Client: Which surface of the target does this binder cover?

Consultant: It covers the target's first strand and a neighbouring stretch of helix and loop. The target is a Bet v I/Major latex protein domain-containing protein from Mesangiospermae. The 75-residue minibinder pairs its fourth strand with that first strand and lays its helix alongside. All structures and effects here come from computed models and interface scores, not from experiment.

Client: The target sequence is: MHGQVSNELEVDVPASKVWEIYGTTKLPQLTQEALKDFVEKVEIVGDGGVGSTVKIVFVPGVIPGITWYKKKYTKVDNENRVKETEDVEGGYLDLGFTLYRVRFEIIEKDKDSSIIKSTVEYDLKDEAAANASIISIAPYAKLAQAAKEQLIKTKA

The starting binder, our first reference, is: NNITMEKIVILQGEEFTLKTEITDDYVLMTLSNEKSGKTLEHQIDLYDDDTEEDVLAKYELVKPIADKEIKELYQ

Predicted complex (target, then binder):
Amino acid sequence: MHGQVSNELEVDVPASKVWEIYGTTKLPQLTQEALKDFVEKVEIVGDGGVGSTVKIVFVPGVIPGITWYKKKYTKVDNENRVKETEDVEGGYLDLGFTLYRVRFEIIEKDKDSSIIKSTVEYDLKDEAAANASIISIAPYAKLAQAAKEQLIKTKA
Amino acid sequence: NNITMEKIVILQGEEFTLKTEITDDYVLMTLSNEKSGKTLEHQIDLYDDDTEEDVLAKYELVKPIADKEIKELYQ
């Protein structure tokens, strides 16, 4: 079973400024700050380019049966402002997911505003189709809101 | 044939449109508010060999997922 979930958030900030967070290792650092009730630690290996890996360690007990997962940067497109990651170990892959991909797209509306689009794309084994119910865009929507709030505070 | 259902839901004091579509290619839930620019979508693909039972099962998955995401984002 293949599916995807997405969220869009408009930001009164140029796309290039949003990309300074999303296109770099600032994004996983913001994840740790913005989602600290959920994420205990973020460990980055690499410079933030394709092939870099991120280990997410959850606060104990917030996700039953899952303590951590690893993902790999599979696309970092500075021209089009697109970043993709795929899960490579742990987490959703232990629950019958055969693909768990996150895509961030920073879409220019005009010179002073942009859209943060976050997408989770997934494949599930047919026998595990009911596990689609654990998919949520909420963490990435909260991350986008945190990025928006940080950028608005520093806009001036 | 496309099947479409829409309703208005109130979240954080604002009106959102909740739309659900079944097409030949997918089941899609969309939550949107034009004033705030907030949008949420969840799509599950339909395959050529999906039976009517398979389509209904995918529809029944999208609805609870949408309700969960609304609760997490807007409550």
């Amino acid at each position: 079973m293949h599916g995807q979930v997405s969220n869009e958030l408009e930001v009164d900030v140029p796309a290039s400024k949003v990309w300074e967070i999303y296109g770099t290792t600032k994004l996983p650092q913001l994840t740790q700050e913005a989602l600290k009730d959920f994420v205990e630690k973020v460990e980055i290996v690499g410079d933030g380019g394709v092939g870099s890996t991120v280990k997410i360690v959850f606060v104990p007990g917030v996700i039953p049966g899952i303590t951590w997962y690893k993902k790999k940067y599979t696309k970092v497109d500075n021209e089009n402002r697109v970043k993709e990651t795929e899960d490579v170990e742990g987490g959703y892959l232990d629950l019958g997911f055969t693909l768990y991909r996150v895509r961030f797209e920073i879409i220019e509306k005009d010179k002073d505003s942009s859209i943060i689009k976050s997408t989770v794309e997934y494949d599930l084994k047919d026998e595990a189709a009911a596990n689609a119910s654990i998919i949520s865009i909420a963490p990435y929507a909260k991350l986008a809101q945190a990025a928006k709030e940080q950028l608005i505070k520093t806009k001036a | 044939n496309n099947i479409t259902m829409e309703k208005i839901v109130i979240l954080q004091g604002e009106e959102f449109t909740l739309k659900t579509e079944i097409t030949d290619d997918y089941v899609l839930m969309t939550l949107s508010n034009e004033k705030s620019g907030k949008t949420l979508e969840h799509q599950i693909d339909l395959y050529d060999d999906d039976t009517e039972e398979d389509v209904l099962a995918k529809y029944e998955l999208v609805k609870p997922i949408a309700d969960k995401e609304i609760k997490e984002l807007y409550q």

What happens with lysine in place of the binder's Glu41 and glutamine in place of Glu69?

Consultant: The design ranks about the same, so the reference stays. Position 41 bonds to target Ser6 backbone to backbone, which either side chain allows. Gln69 keeps the hydrogen bond to the backbone of target Ile137, though it stops packing against that residue.

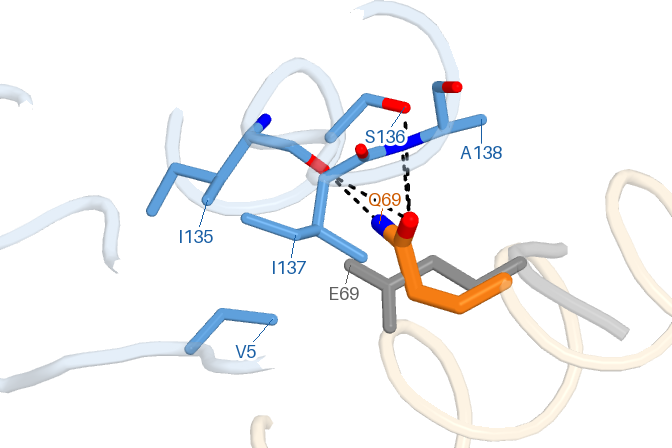
Glutamine in place of Glu69 near target Ser136 and Ile137, with the old side chain gray, the new orange and target residues blue. Only one of the repeated predictions is pictured each time, with dashes for its possible hydrogen bonds; the discussion ignores those that don't recur across predictions.

Client: And tyrosine in place of His42, with aspartate in place of Ile65?

Consultant: That ranks far worse. His42 lay against target Val5 and bonded to Tyr122, while Ile65 covered target Ala132 and Ser133. The variant cannot be placed reliably, so its contacts are unknown. Crowding by the larger ring or burial of a charge could be responsible.

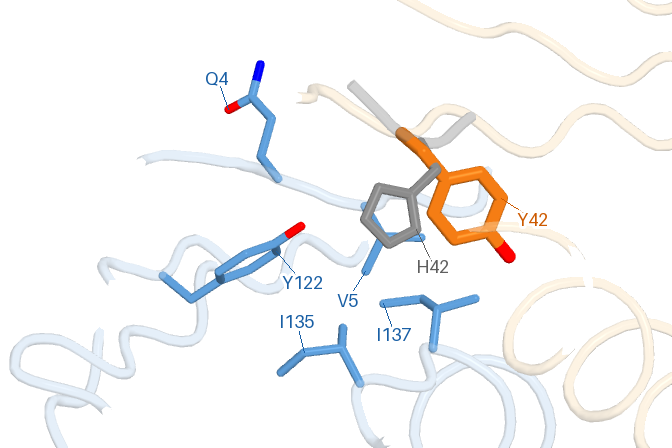
Tyrosine in place of His42, overlaid on the earlier pose near target Val5 and Tyr122.

Client: What about lysine in place of Thr39 and phenylalanine in place of Tyr47?

Consultant: This design ranks better and becomes the reference. Lys39 keeps the backbone bonds to target Asn7 and Glu8 and now rests against Glu8, whose charge may suit it. Phe47 gives up packing on target Met1 and the bond to the His2 backbone. Elsewhere, binder Lys68 and Tyr74 gain hydrogen bonds. Neither substitution can be credited alone.

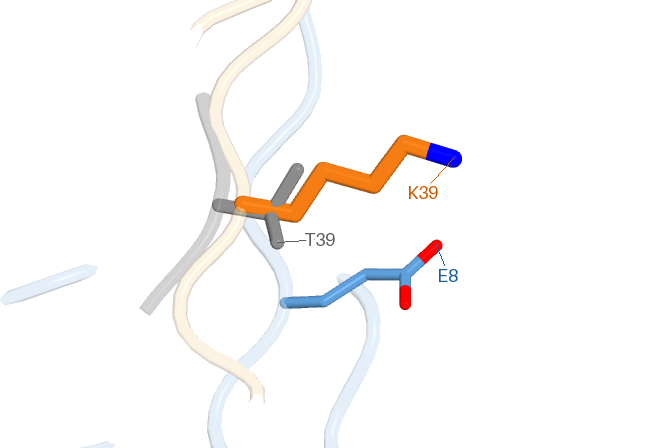
Lysine in place of Thr39 beside target Glu8.

Client: Suppose tyrosine returns in place of Phe47, with asparagine in place of Glu69?

Consultant: It is superior by the score, and both carry forward into the reference. Tyr47 recovers its contacts with target Met1 and His2. Asn69 still bonds to the backbone of target Ile137 but drops glutamate's bonds to Ser136 and Ala138. A short, neutral amide may suit this loop, although the restored tyrosine could also contribute.

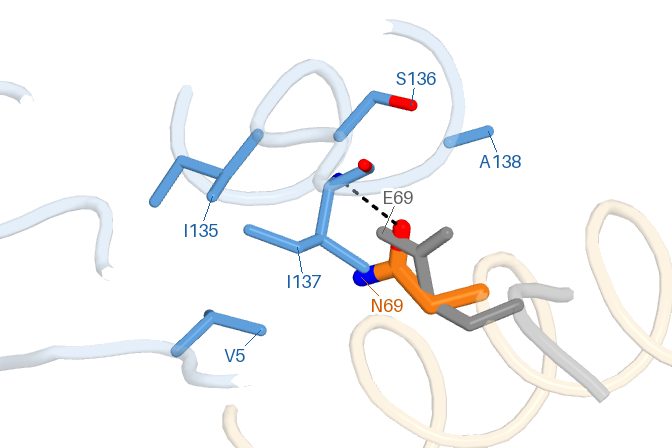
Asparagine in place of Glu69 near target Ile135 through Ala138.

Client: How about lysine in place of Glu41 and valine in place of His42?

Consultant: The pair ranks better, giving a new reference. Lys41 keeps the backbone bond to target Ser6, and Val42 sits against target Val5 as histidine did. A compact, strand-favoring hydrophobe plausibly fits there better. Lys41 appeared earlier without a gain, which points toward valine without isolating it.

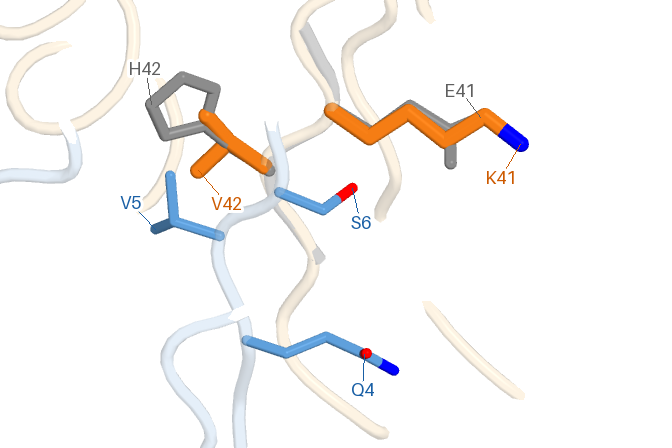
Lysine in place of Glu41 and valine in place of His42, opposite target Gln4, Val5 and Ser6.

Client: Isoleucine in place of Lys58, and leucine in place of Glu72?

Consultant: The ranking hardly moves, and the reference stands. Either residue at 58 only grazes target Met1. Leu72 still touches target Ala138 but cannot hydrogen-bond to Ser136, suggesting that bond is dispensable.

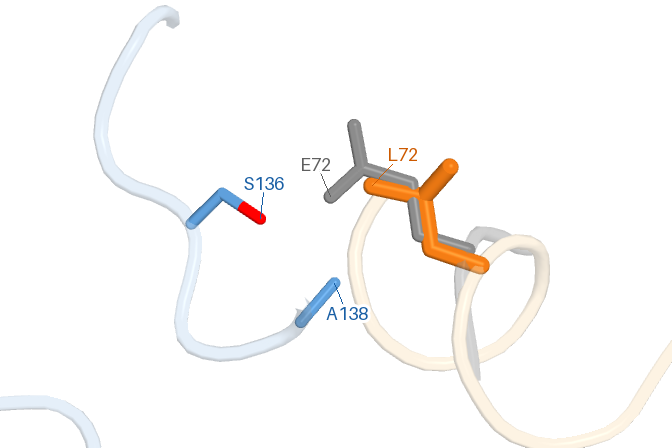
Leucine in place of Glu72 near target Ser136 and Ala138.

Client: What do valine in place of Lys39 and glycine in place of Lys41 do?

Consultant: They rank level with the reference and are not kept. The backbone bonds to target Ser6, Asn7 and Glu8 persist, and valine also leans on Glu8. Neither lysine's charge seems necessary.

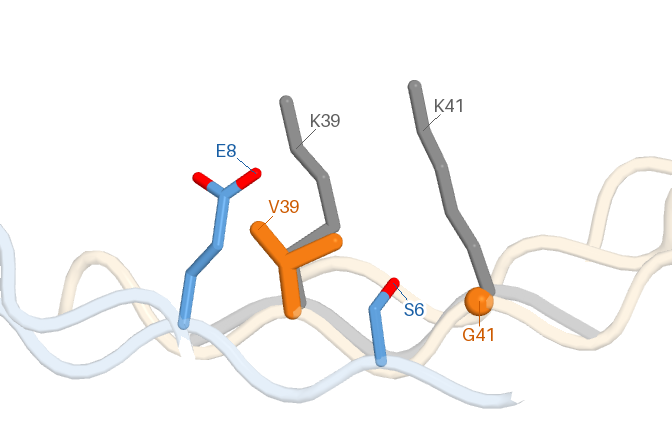
Valine in place of Lys39 and glycine in place of Lys41, beside target Ser6 and Glu8.

Client: And lysine in place of Ser36, with phenylalanine in place of Lys58?

Consultant: There is no real change, so the reference holds. Ser36 brushed target Glu10, whereas Lys36 finds no lasting partner. Phe58 settles against target Met1, but binder Tyr47 loses its bond to target His2, perhaps offsetting that.

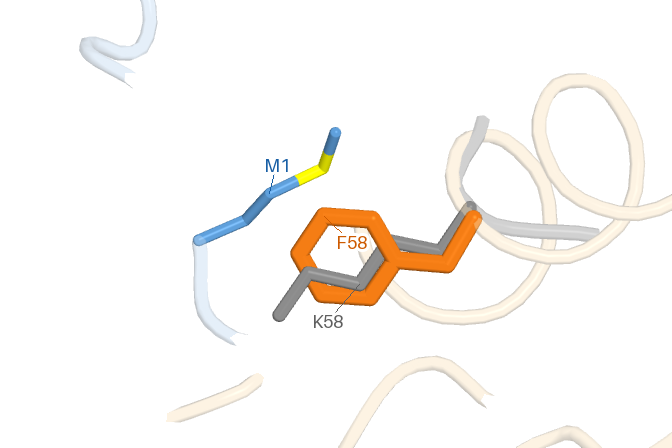
Phenylalanine in place of Lys58 beside target Met1.

Client: What about histidine in place of Lys38 and tyrosine in place of Asn69?

Consultant: That design is far inferior by the score. Asn69 bonded to the backbone of target Ile135 and Ile137; tyrosine instead lies against Ile137 and bonds to target Asn7. Lys38 scarcely met the target, while His38 reaches its Asn7, Leu9, Ala141 and Gln145. These additions apparently cannot make up for the lost loop bonds and the loosened hold of binder Lys39.

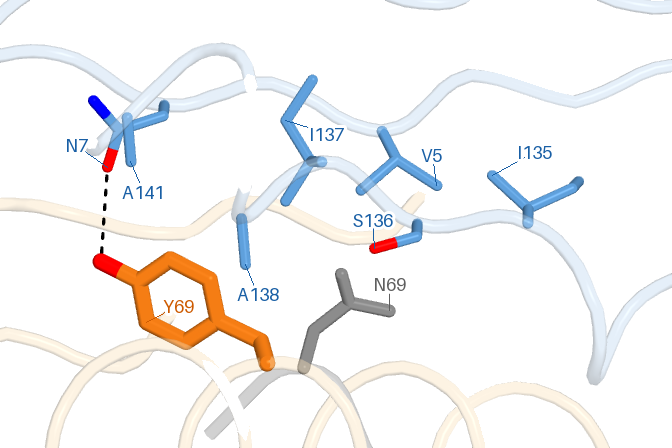
Tyrosine in place of Asn69 among target Asn7, Ile135 and Ile137.

Client: Valine in place of Lys39, with leucine in place of Gln43?

Consultant: It ties with the reference, which stays. Val39 preserves lysine's contacts. Leu43 loses packing against target Gln4 but retains the backbone pairing, probably the more important part.

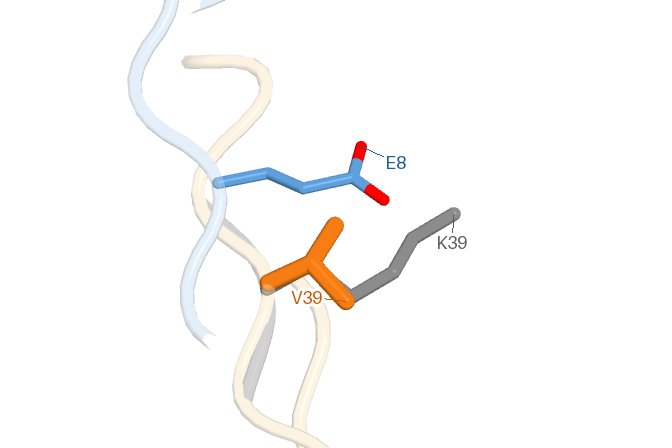
Valine in place of Lys39 next to target Glu8.

Client: How do isoleucine in place of Lys68 and threonine in place of Asn69 fare?

Consultant: Together they rank far worse. Packing from position 68 shifts from target Ser133 and Ile134 to Ile134 and Ser136. Thr69 keeps the bond to the backbone of target Ile137 but not Ile135. Both new residues branch close to the backbone, which helices tolerate poorly, so the binder's helix may suffer too.

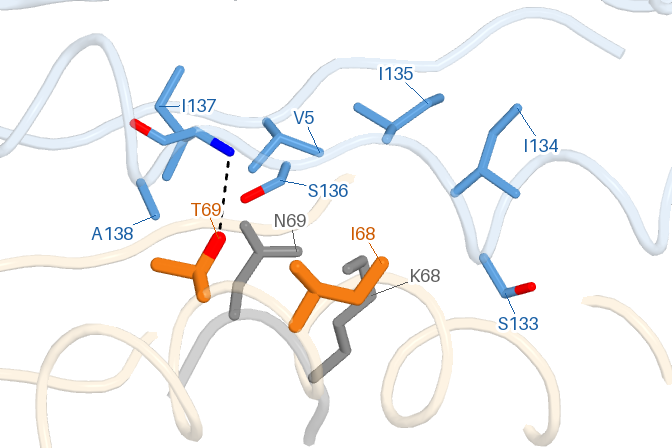
Isoleucine in place of Lys68 and threonine in place of Asn69, along target Ser133 through Ala138.

Client: And isoleucine in place of Gly37, with asparagine in place of Lys41?

Consultant: The score is much the same, and neither is adopted. Ile37 reaches target Glu8 and Ile115 where glycine made little contact, and Asn41 still pairs with target Ser6. Binder Lys35 gains a salt bridge to target Glu10, while pairing with Glu8 passes from binder Lys39 to Lys38. The rearrangement brings no evident benefit.

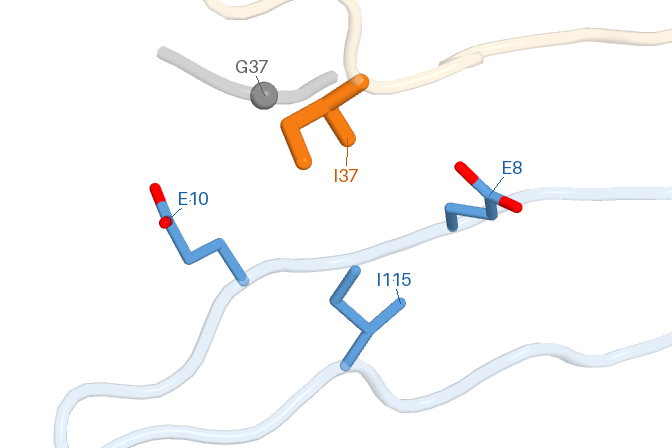
Isoleucine in place of Gly37 near target Glu8, Glu10 and Ile115.

Client: What of valine in place of Ile44 and phenylalanine in place of Ile65?

Consultant: This one ranks worse. Val44 still meets target Met1. Phe65 leaves target Ala132 for Val5, Tyr122 and Ile135, while other binder helix residues lose packing on target Ala129, Ile134 and Ala138. The ring may displace the helix, though the smaller valine could share the blame.

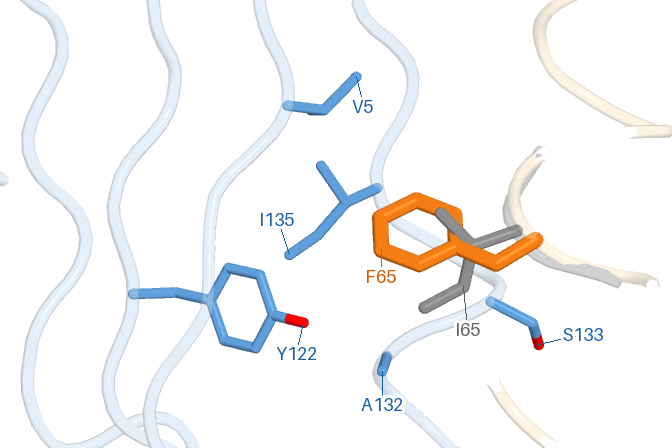
Phenylalanine in place of Ile65 among target Val5, Tyr122, Ala132 and Ile135.

Client: Leucine in place of Lys68, and isoleucine in place of Glu72?

Consultant: By the score, that is inferior. Lys68 rested on target Ser133 and Ile134, but leucine only skims the region. Ile72 keeps target Ala138 and loses the Ser136 bond. Since Leu72 lost that bond harmlessly, position 68 or isoleucine's branching is the likelier cause.

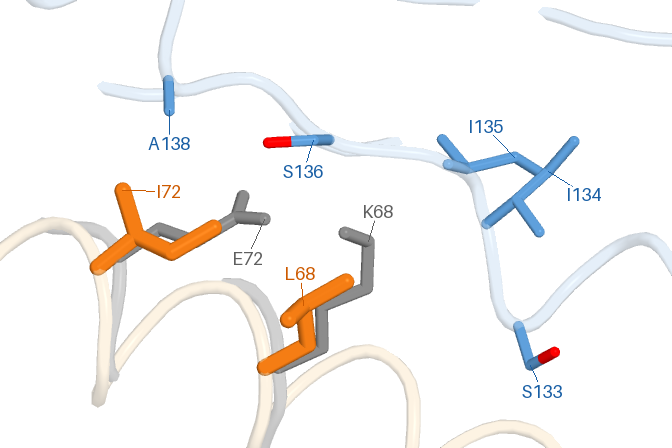
Leucine in place of Lys68 and isoleucine in place of Glu72, near target Ser133, Ile134, Ser136 and Ala138.

Client: What happens with lysine in place of Asp45 and glutamine in place of Glu72?

Consultant: The design ranks alongside the reference without replacing it. Lys45 keeps the pairing and packing with target His2, and Gln72 keeps the contacts with target Ser136 and Ala138. Neither site appears to need a negative charge.

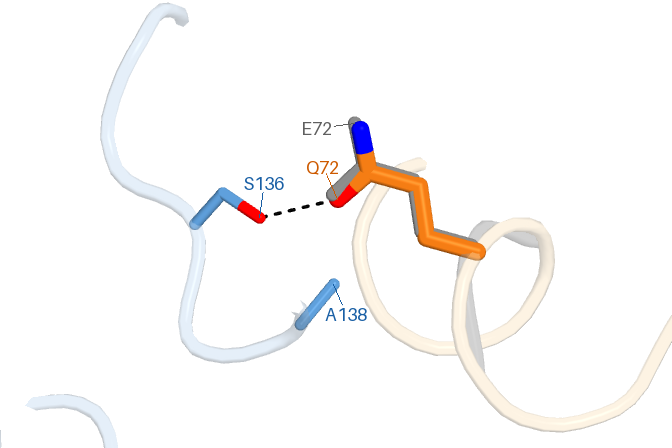
Glutamine in place of Glu72 beside target Ser136 and Ala138.

Client: And threonine in place of Gln43, with leucine in place of Ile65?

Consultant: The result is about even, leaving the reference unchanged. Thr43 stays paired with target Gln4, without glutamine's packing. Leu65 trades target Ala132 for Val5 and Ile135, much as phenylalanine did, so an aliphatic side chain may be easier to accommodate than a ring.

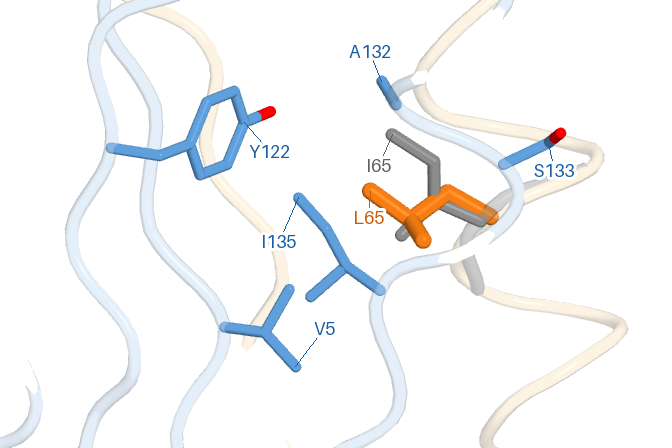
Leucine in place of Ile65 near target Val5, Ala132 and Ile135.

Client: How about valine in place of Lys39 and arginine in place of Tyr47?

Consultant: It ranks neither better nor worse, so the reference remains. Val39 preserves the strand contacts. Arg47 exchanges the bond to target His2 for a salt bridge with target Asp126, apparently an even trade.

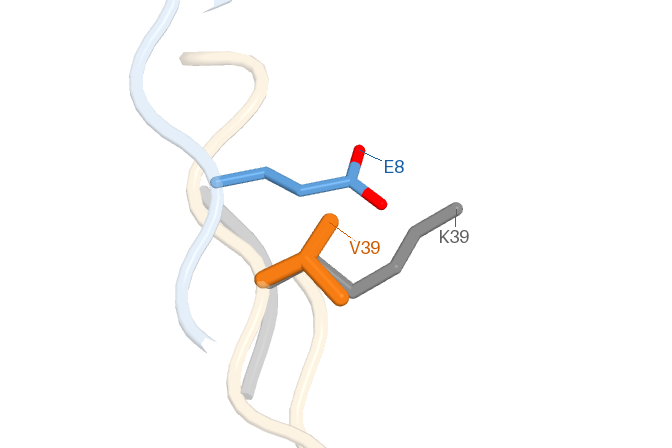
Valine in place of Lys39 opposite target Glu8.

Client: Serine in place of Asn33, together with valine in place of Lys39?

Consultant: The ranking is essentially unchanged, and we keep the reference. Neither residue at 33 has a persistent target contact, and Val39 holds target Asn7 and Glu8 as lysine does.

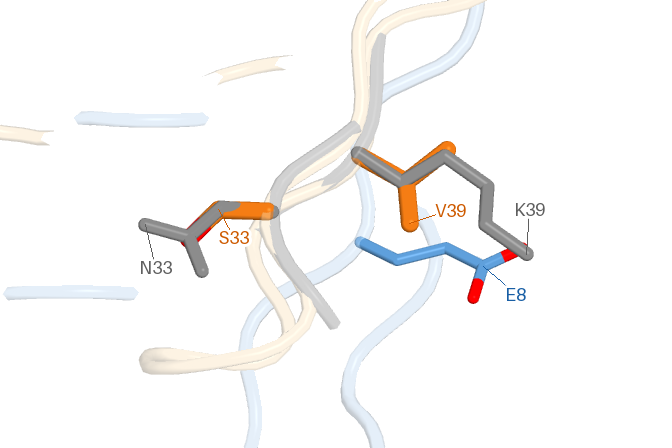
Serine in place of Asn33 and valine in place of Lys39, with target Glu8.

Client: And phenylalanine in place of Tyr47, with tyrosine in place of Ile65?

Consultant: That design ranks worse. Phe47 lacks the hydroxyl and loses the bond to target His2. Where isoleucine packed against target Ala132, Tyr65 makes only glancing contact with it and Tyr122. Phe47 once appeared in an improved design, so suspicion falls more on the ring at 65.

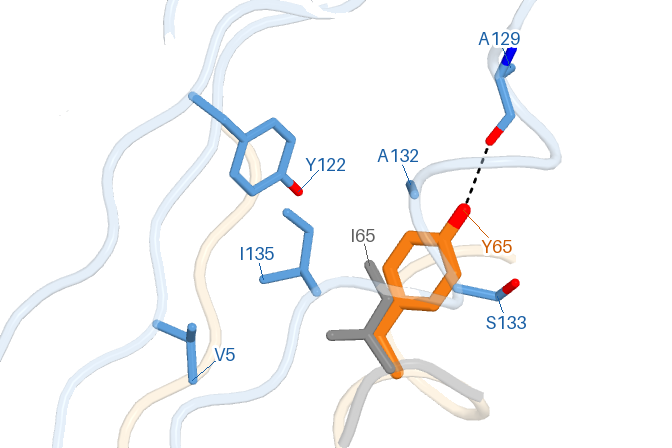
Tyrosine in place of Ile65 near target Tyr122, Ala129 and Ala132.

Client: Which design is best overall?

Consultant: The reference carrying Lys39, Lys41, Val42 and Asn69. It ranks far better than the start, and its interface is confidently predicted. Its sequence is: NNITMEKIVILQGEEFTLKTEITDDYVLMTLSNEKSGKKLKVQIDLYDDDTEEDVLAKYELVKPIADKNIKELYQ

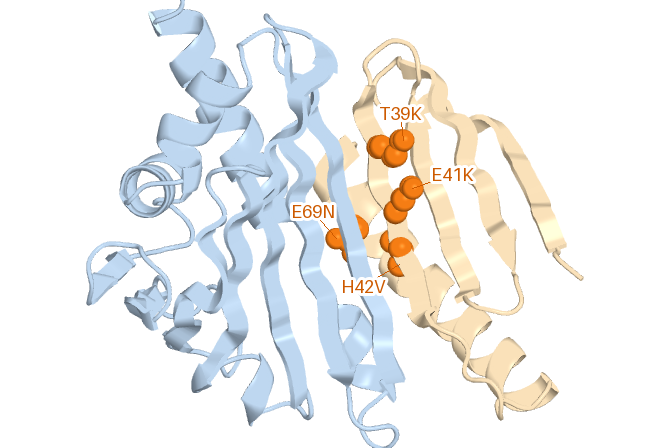
The final complex, with the target pale blue, the binder pale orange and side chains differing from the start as orange spheres.

Client: So what does this target want from a binder?

Consultant: The predictions favor a strand whose positions 39, 41, 43 and 45 pair with target Glu8, Ser6, Gln4 and His2. These are backbone bonds, and varied side chains are tolerated. Hydrophobic residues supply the packing: binder Val42 on target Val5, binder Ile44 and Leu61 on target Met1, and binder Leu73 on target Ile137 and Ala138.

Along the binder's helix, they favor isoleucine or leucine at 65, lysine at 68, and asparagine at 69 to bond with the backbone of target Ile135 and Ile137. Because substitutions came in pairs, the warnings are inferences: avoid aromatic rings or aspartate at 65, tyrosine at 42, leucine or isoleucine at 68, and tyrosine or threonine at 69.